Researcher: The surface this nanobody covers is a stretch of helix with neighbouring strands and loops, on a Lupinus knottin of the scorpion toxin family.

The target sequence is: MAEAFVKKMTLFIVVTLLVWKIQPAECNALNYPLSPCSQPDCMDNCKRILRELYIIGFCANISSCICIYI

The starting binder is: QVQLQESGGGLVQPGGSLRLSCAASGSISGILAMGWYRQDPGKGRELVALIFNSGTLIYAGSVKGRFTISRDNAKNTVYLEMSSLKPEDTAVYYCNAIRGTSSGGVEDFWGQGTQVTVSS

Numbering is sequential along each chain, not an antibody scheme. How do they meet?

Modeller: Every structure and binding effect here is a computational prediction, not a measurement. The binder's Leu47, Phe52 and Ile58 cover a hydrophobic patch of target Leu30, Leu50 and Tyr69, while its Leu32 meets target Tyr32. Its CDR3 loop follows the helix at target Asn45, Arg48 and Ile49.

Researcher: Is the variant with T101R and S103G a stronger or weaker binder than the start?

Modeller: Stronger, as predicted, so both changes carry forward. In CDR3, Arg101 grazes target Ser35 where threonine had no steady contact, and position 103 shifts from target Asp41 toward Ser35 and Pro36. Binder Leu32 loses its packing on target Tyr32, and binder Gly104 its backbone hydrogen bond to target Asn45. These contacts don't explain the gain, and neither change can take the credit alone.

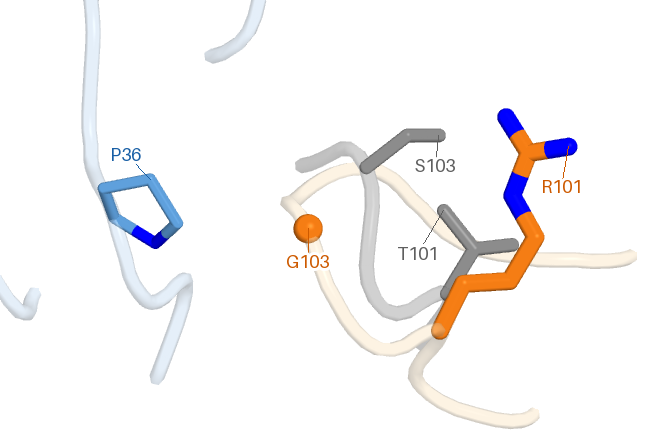
T101R and S103G near target Pro36, with old side chains gray, new ones orange and target residues blue. Each close-up shows one of several predicted models, with close polar atoms joined by dashes; the text follows the consensus of the predictions, so the two can differ.

Researcher: Is Y59M likely to make the binder stickier?

Modeller: No, likely less sticky. Tyr59 in CDR2 only brushes target Leu53, and with methionine the binder's placement becomes uncertain. So light a contact hardly explains the loss.

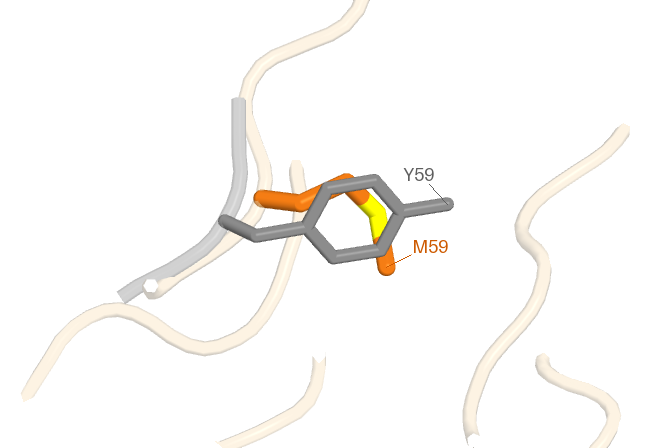
Y59M, with no target residue close enough to draw.

Researcher: Do G104E and G105D together reduce binding?

Modeller: Yes, the predicted drop is large, with no reliable docking. These CDR3 glycines lie lightly against the target's Leu34 to Pro36 loop and Asn45. Adjacent acids might repel each other or restrict the backbone, but their effects can't be separated.

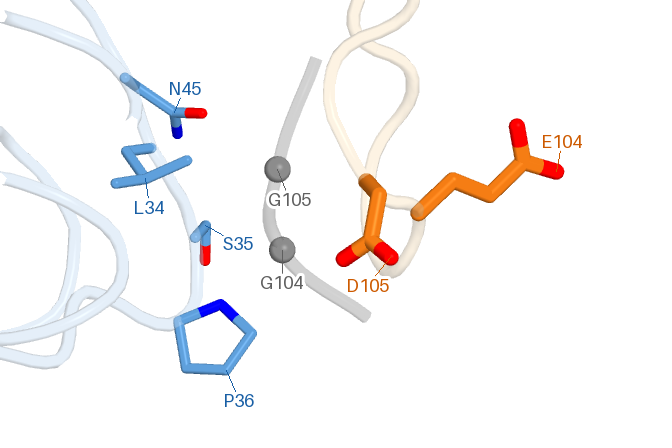
G104E and G105D laid onto the earlier design's pose, with target Leu34, Ser35, Pro36 and Asn45.

Researcher: What is the expected affinity change for L32V?

Modeller: A large decrease is expected. The binder's Leu32, in CDR1, just reaches target Pro33, and the valine variant finds no dependable position. That contact explains little, though a shorter, beta-branched side chain might disturb the loop's shape.

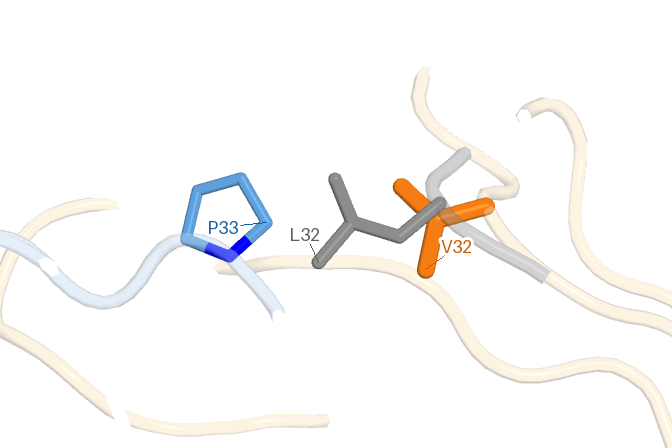
L32V beside target Pro33.

Researcher: Is the variant with L50G and F52L stronger or weaker than the best design so far?

Modeller: Far weaker in the prediction, and its placement is unresolved. In CDR2, the binder's Leu50 skims target Ile49, and its Phe52 rests against target Leu30 and Tyr32. Both changes remove hydrophobic bulk, so either could be responsible.

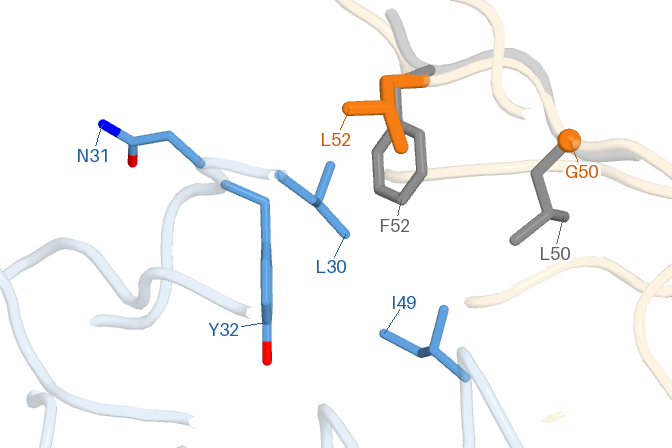
L50G and F52L laid onto the earlier design's pose, with target Leu30, Asn31, Tyr32 and Ile49.

Researcher: Is G104T likely to make it stickier?

Modeller: No, binding is likely unchanged, so glycine stays. Threonine gives up the faint contacts with target Leu34, Ser35 and Pro36, which suggests that they matter little and that glycine is not essential here.

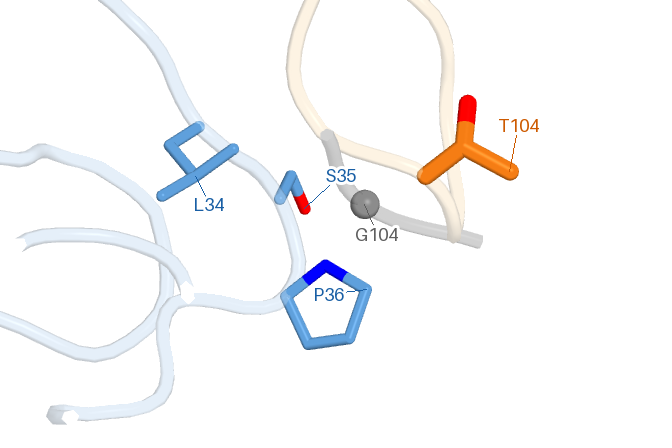
G104T near target Leu34, Ser35 and Pro36.

Researcher: Do F52Y and V106L reduce binding?

Modeller: Yes, sharply in the model, which cannot place the variant reliably. Binder Phe52 covers target Leu30 and Tyr32, while Val106 in CDR3 leans on target Asn45 and makes a backbone hydrogen bond to target Arg48. The added hydroxyl or the longer leucine might crowd its site.

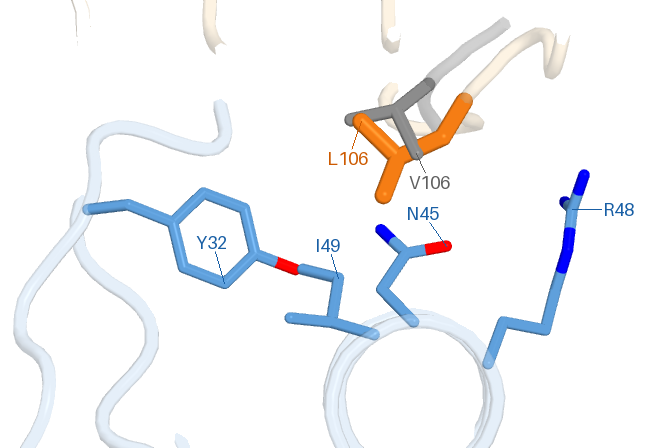
V106L with target Tyr32, Asn45, Arg48 and Ile49.

Researcher: What affinity change is expected for D108Y?

Modeller: A large predicted decrease. Asp108 in CDR3 forms a salt bridge with target Arg48, and with tyrosine no clear binding arrangement emerges. A bulky, neutral ring cannot replace that charge pairing, which probably helps anchor the loop.

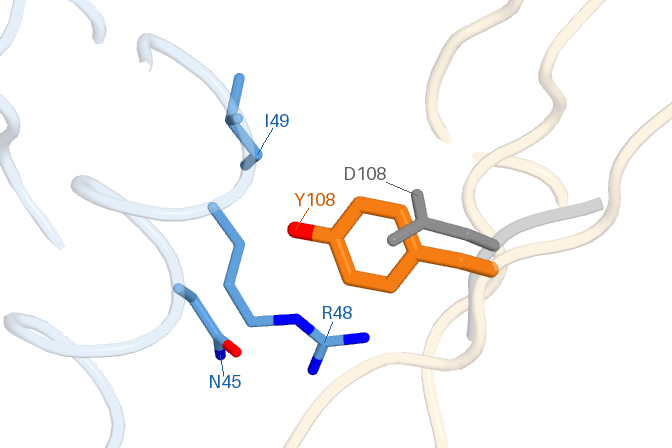
D108Y with target Asn45, Arg48 and Ile49.

Researcher: Is the I98P variant a stronger or weaker binder?

Modeller: It is predicted to be much weaker, without a trustworthy fit. Ile98, at the base of CDR3, sits against target Ile49. Proline removes that side chain, but it also lacks a backbone NH and may distort the strand leading into the loop.

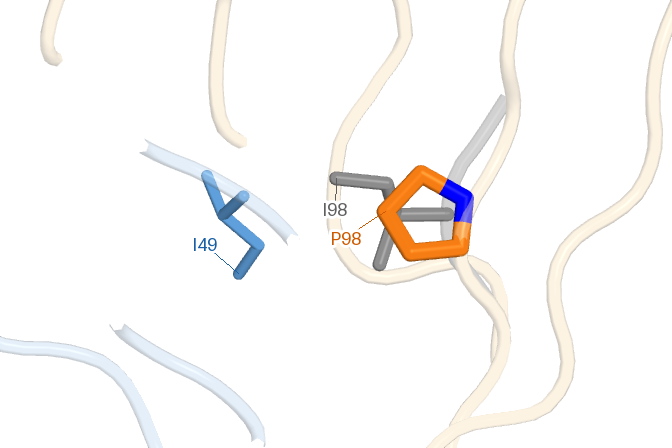
I98P beside target Ile49.

Researcher: Are I58T and G104R likely to make the binder stickier?

Modeller: No, likely far less sticky, and the docking becomes doubtful. Ile58 in CDR2 nestles among target Leu30, Leu50 and Tyr69, where polar threonine would seem a poor match. But arginine also adds bulk and charge where binder Gly104 brushes the target's loop, so the cause is open.

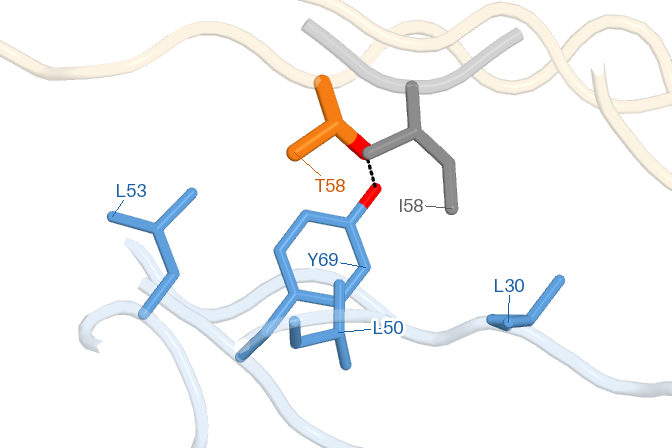
I58T with target Leu30, Leu50, Leu53 and Tyr69.

Researcher: Does I98D reduce binding?

Modeller: No, it greatly increases predicted binding and joins the best design so far. Where isoleucine lay against target Ile49, aspartate forms a salt bridge with target Arg48, and both touches and hydrogen-bonds to target Tyr32. Binder Leu32 regains its packing on that tyrosine, and binder Val106 trades its hydrogen bond to Arg48 for packing. A short acid apparently suits these polar partners, so proline's trouble probably went beyond lost hydrophobic contact.

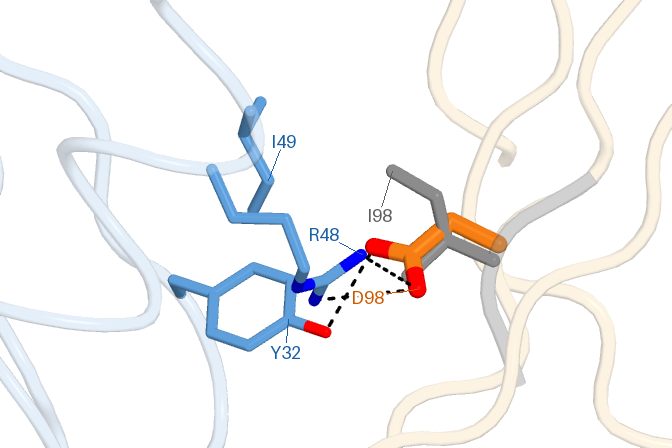
I98D with target Tyr32, Arg48 and Ile49.

Researcher: What is the expected affinity change for S102R?

Modeller: None to speak of is expected, and serine stays. Ser102 in CDR3 grazes target Ser35, whereas arginine finds no lasting partner and may face solvent. Binder Phe52 picks up contact with target Tyr32, without evident benefit.

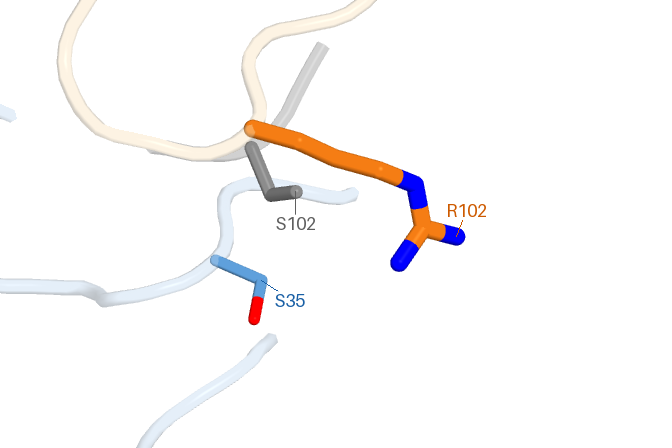
S102R near target Ser35.

Researcher: Is the I58L variant stronger or weaker than the best design so far?

Modeller: Weaker, by prediction. Leucine keeps target Leu30 and Tyr69 but loses target Leu50. New contacts from binder Phe52 to target Tyr32 and binder Asp98 to target Ile49 don't compensate. The two side chains are isomers, so shape seems to matter here as well as hydrophobicity.

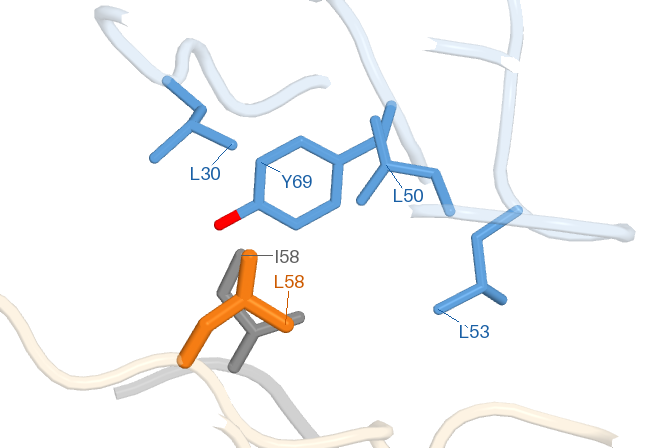
I58L with target Leu30, Leu50, Leu53 and Tyr69.

Researcher: Is R99V likely to make it stickier?

Modeller: No, it likely binds about the same and isn't kept. Neither side chain at this CDR3 position steadily engages the target. Elsewhere, binder Gly105 gains a backbone hydrogen bond with target Ser35. Binder Phe52 replaces Leu32 against target Tyr32, and binder Asp108 replaces Val106 in packing against target Arg48. These exchanges may cancel out.

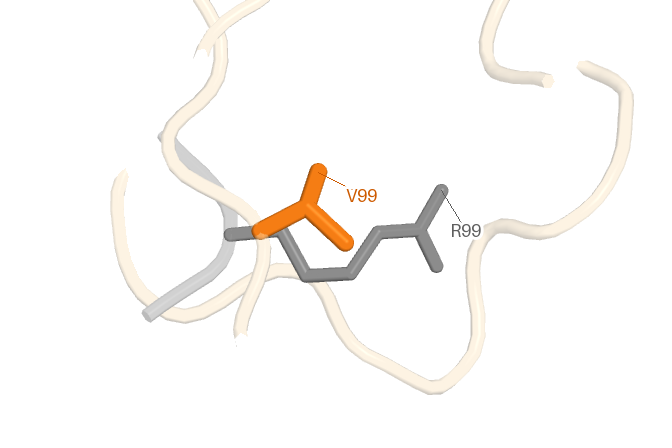
R99V, with no target residue close enough to draw.

Researcher: Does S102T reduce binding?

Modeller: No, predicted binding holds, and serine again stays. Threonine loses the glancing contact with target Ser35, while binder Phe52 gains target Tyr32. As with arginine, the position seems tolerant.

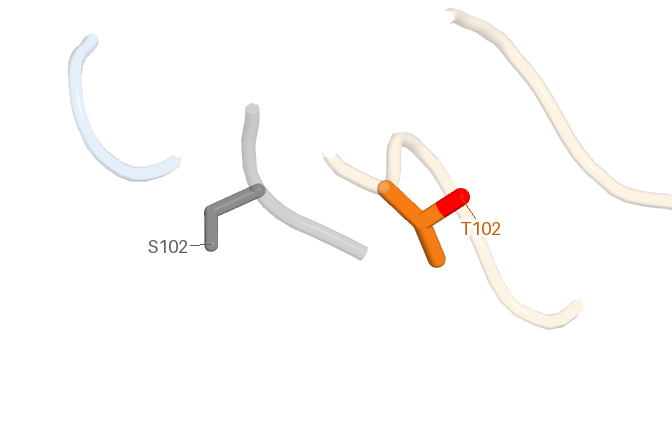
S102T, with the old binder laid onto the new pose and no target residue close enough to draw.

Researcher: What affinity change is expected for E107P?

Modeller: A predicted increase, so it carries forward. Glu107 in CDR3 has no steady partner, whereas proline lies against target Arg48, as binder Val106 ceases to. Binder Gly100 gains a backbone hydrogen bond to target Tyr32. Binder Phe52 gains contact with that tyrosine and Asp98 with target Ile49, though binder Leu32 leaves target Pro33. Proline may both stiffen the loop and offer a nonpolar surface to the arginine.

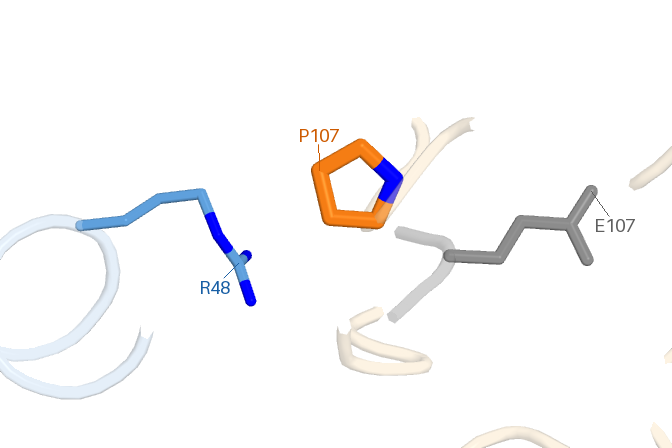
E107P beside target Arg48.

Researcher: Is the variant with I58V and G100N stronger or weaker?

Modeller: It is modelled as weaker. Val58 keeps target Tyr69 but loses target Leu30 and Leu50. Asn100 in CDR3 retains the backbone hydrogen bond to target Tyr32, presses against that residue and Leu34, and hydrogen-bonds to the backbone of target Pro33. However, binder Arg101 displaces Pro107 at target Arg48, bringing positive charges together. Lost packing or repulsion could outweigh the new contacts, but neither change is isolated.

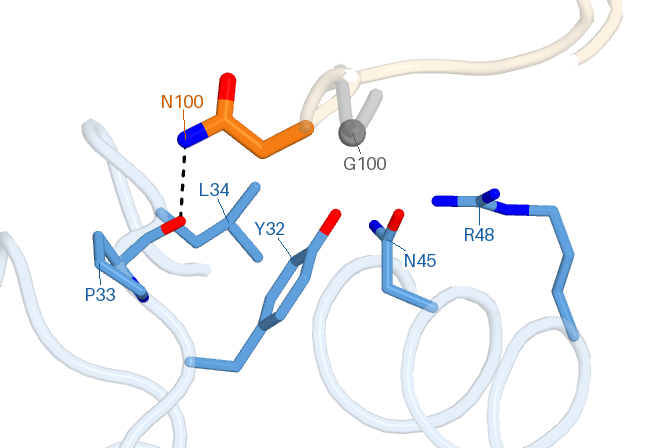
G100N with target Tyr32, Pro33, Leu34, Asn45 and Arg48.

Researcher: Which design is best overall?

Modeller: The one carrying I98D, T101R, S103G and E107P. It is predicted to bind far better than the start, with moderate confidence in its interface.

Its sequence is: QVQLQESGGGLVQPGGSLRLSCAASGSISGILAMGWYRQDPGKGRELVALIFNSGTLIYAGSVKGRFTISRDNAKNTVYLEMSSLKPEDTAVYYCNADRGRSGGGVPDFWGQGTQVTVSS

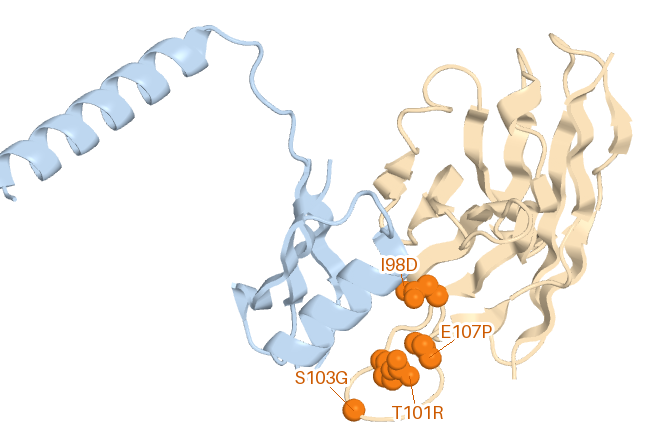
The final complex, with the target pale blue, the binder pale orange and side chains that differ from the start as orange spheres.

Researcher: What does this target want from a binder?

Modeller: The predictions favor short acids around target Arg48: binder Asp108, and Asp98, which also hydrogen-bonds to target Tyr32. They favor binder Pro107 against the same arginine. For the patch of target Leu30, Leu50 and Tyr69, they favor isoleucine at binder position 58, flanked by hydrophobic Leu47 and Phe52. Binder Tyr37 adds a hydrogen bond to the backbone of target Ile49, and the CDR3 backbone bonds to target Tyr32, Asp41 and Asn45.

They also favor keeping binder Leu32 and Tyr59, whereas positions 99, 102 and 104 tolerate the single changes tried. They argue against proline at 98, tyrosine at 108 and leucine at 58. Paired changes give less certain grounds for avoiding charges at 104 and 105, replacing Phe52, or bringing a positive side chain close to target Arg48.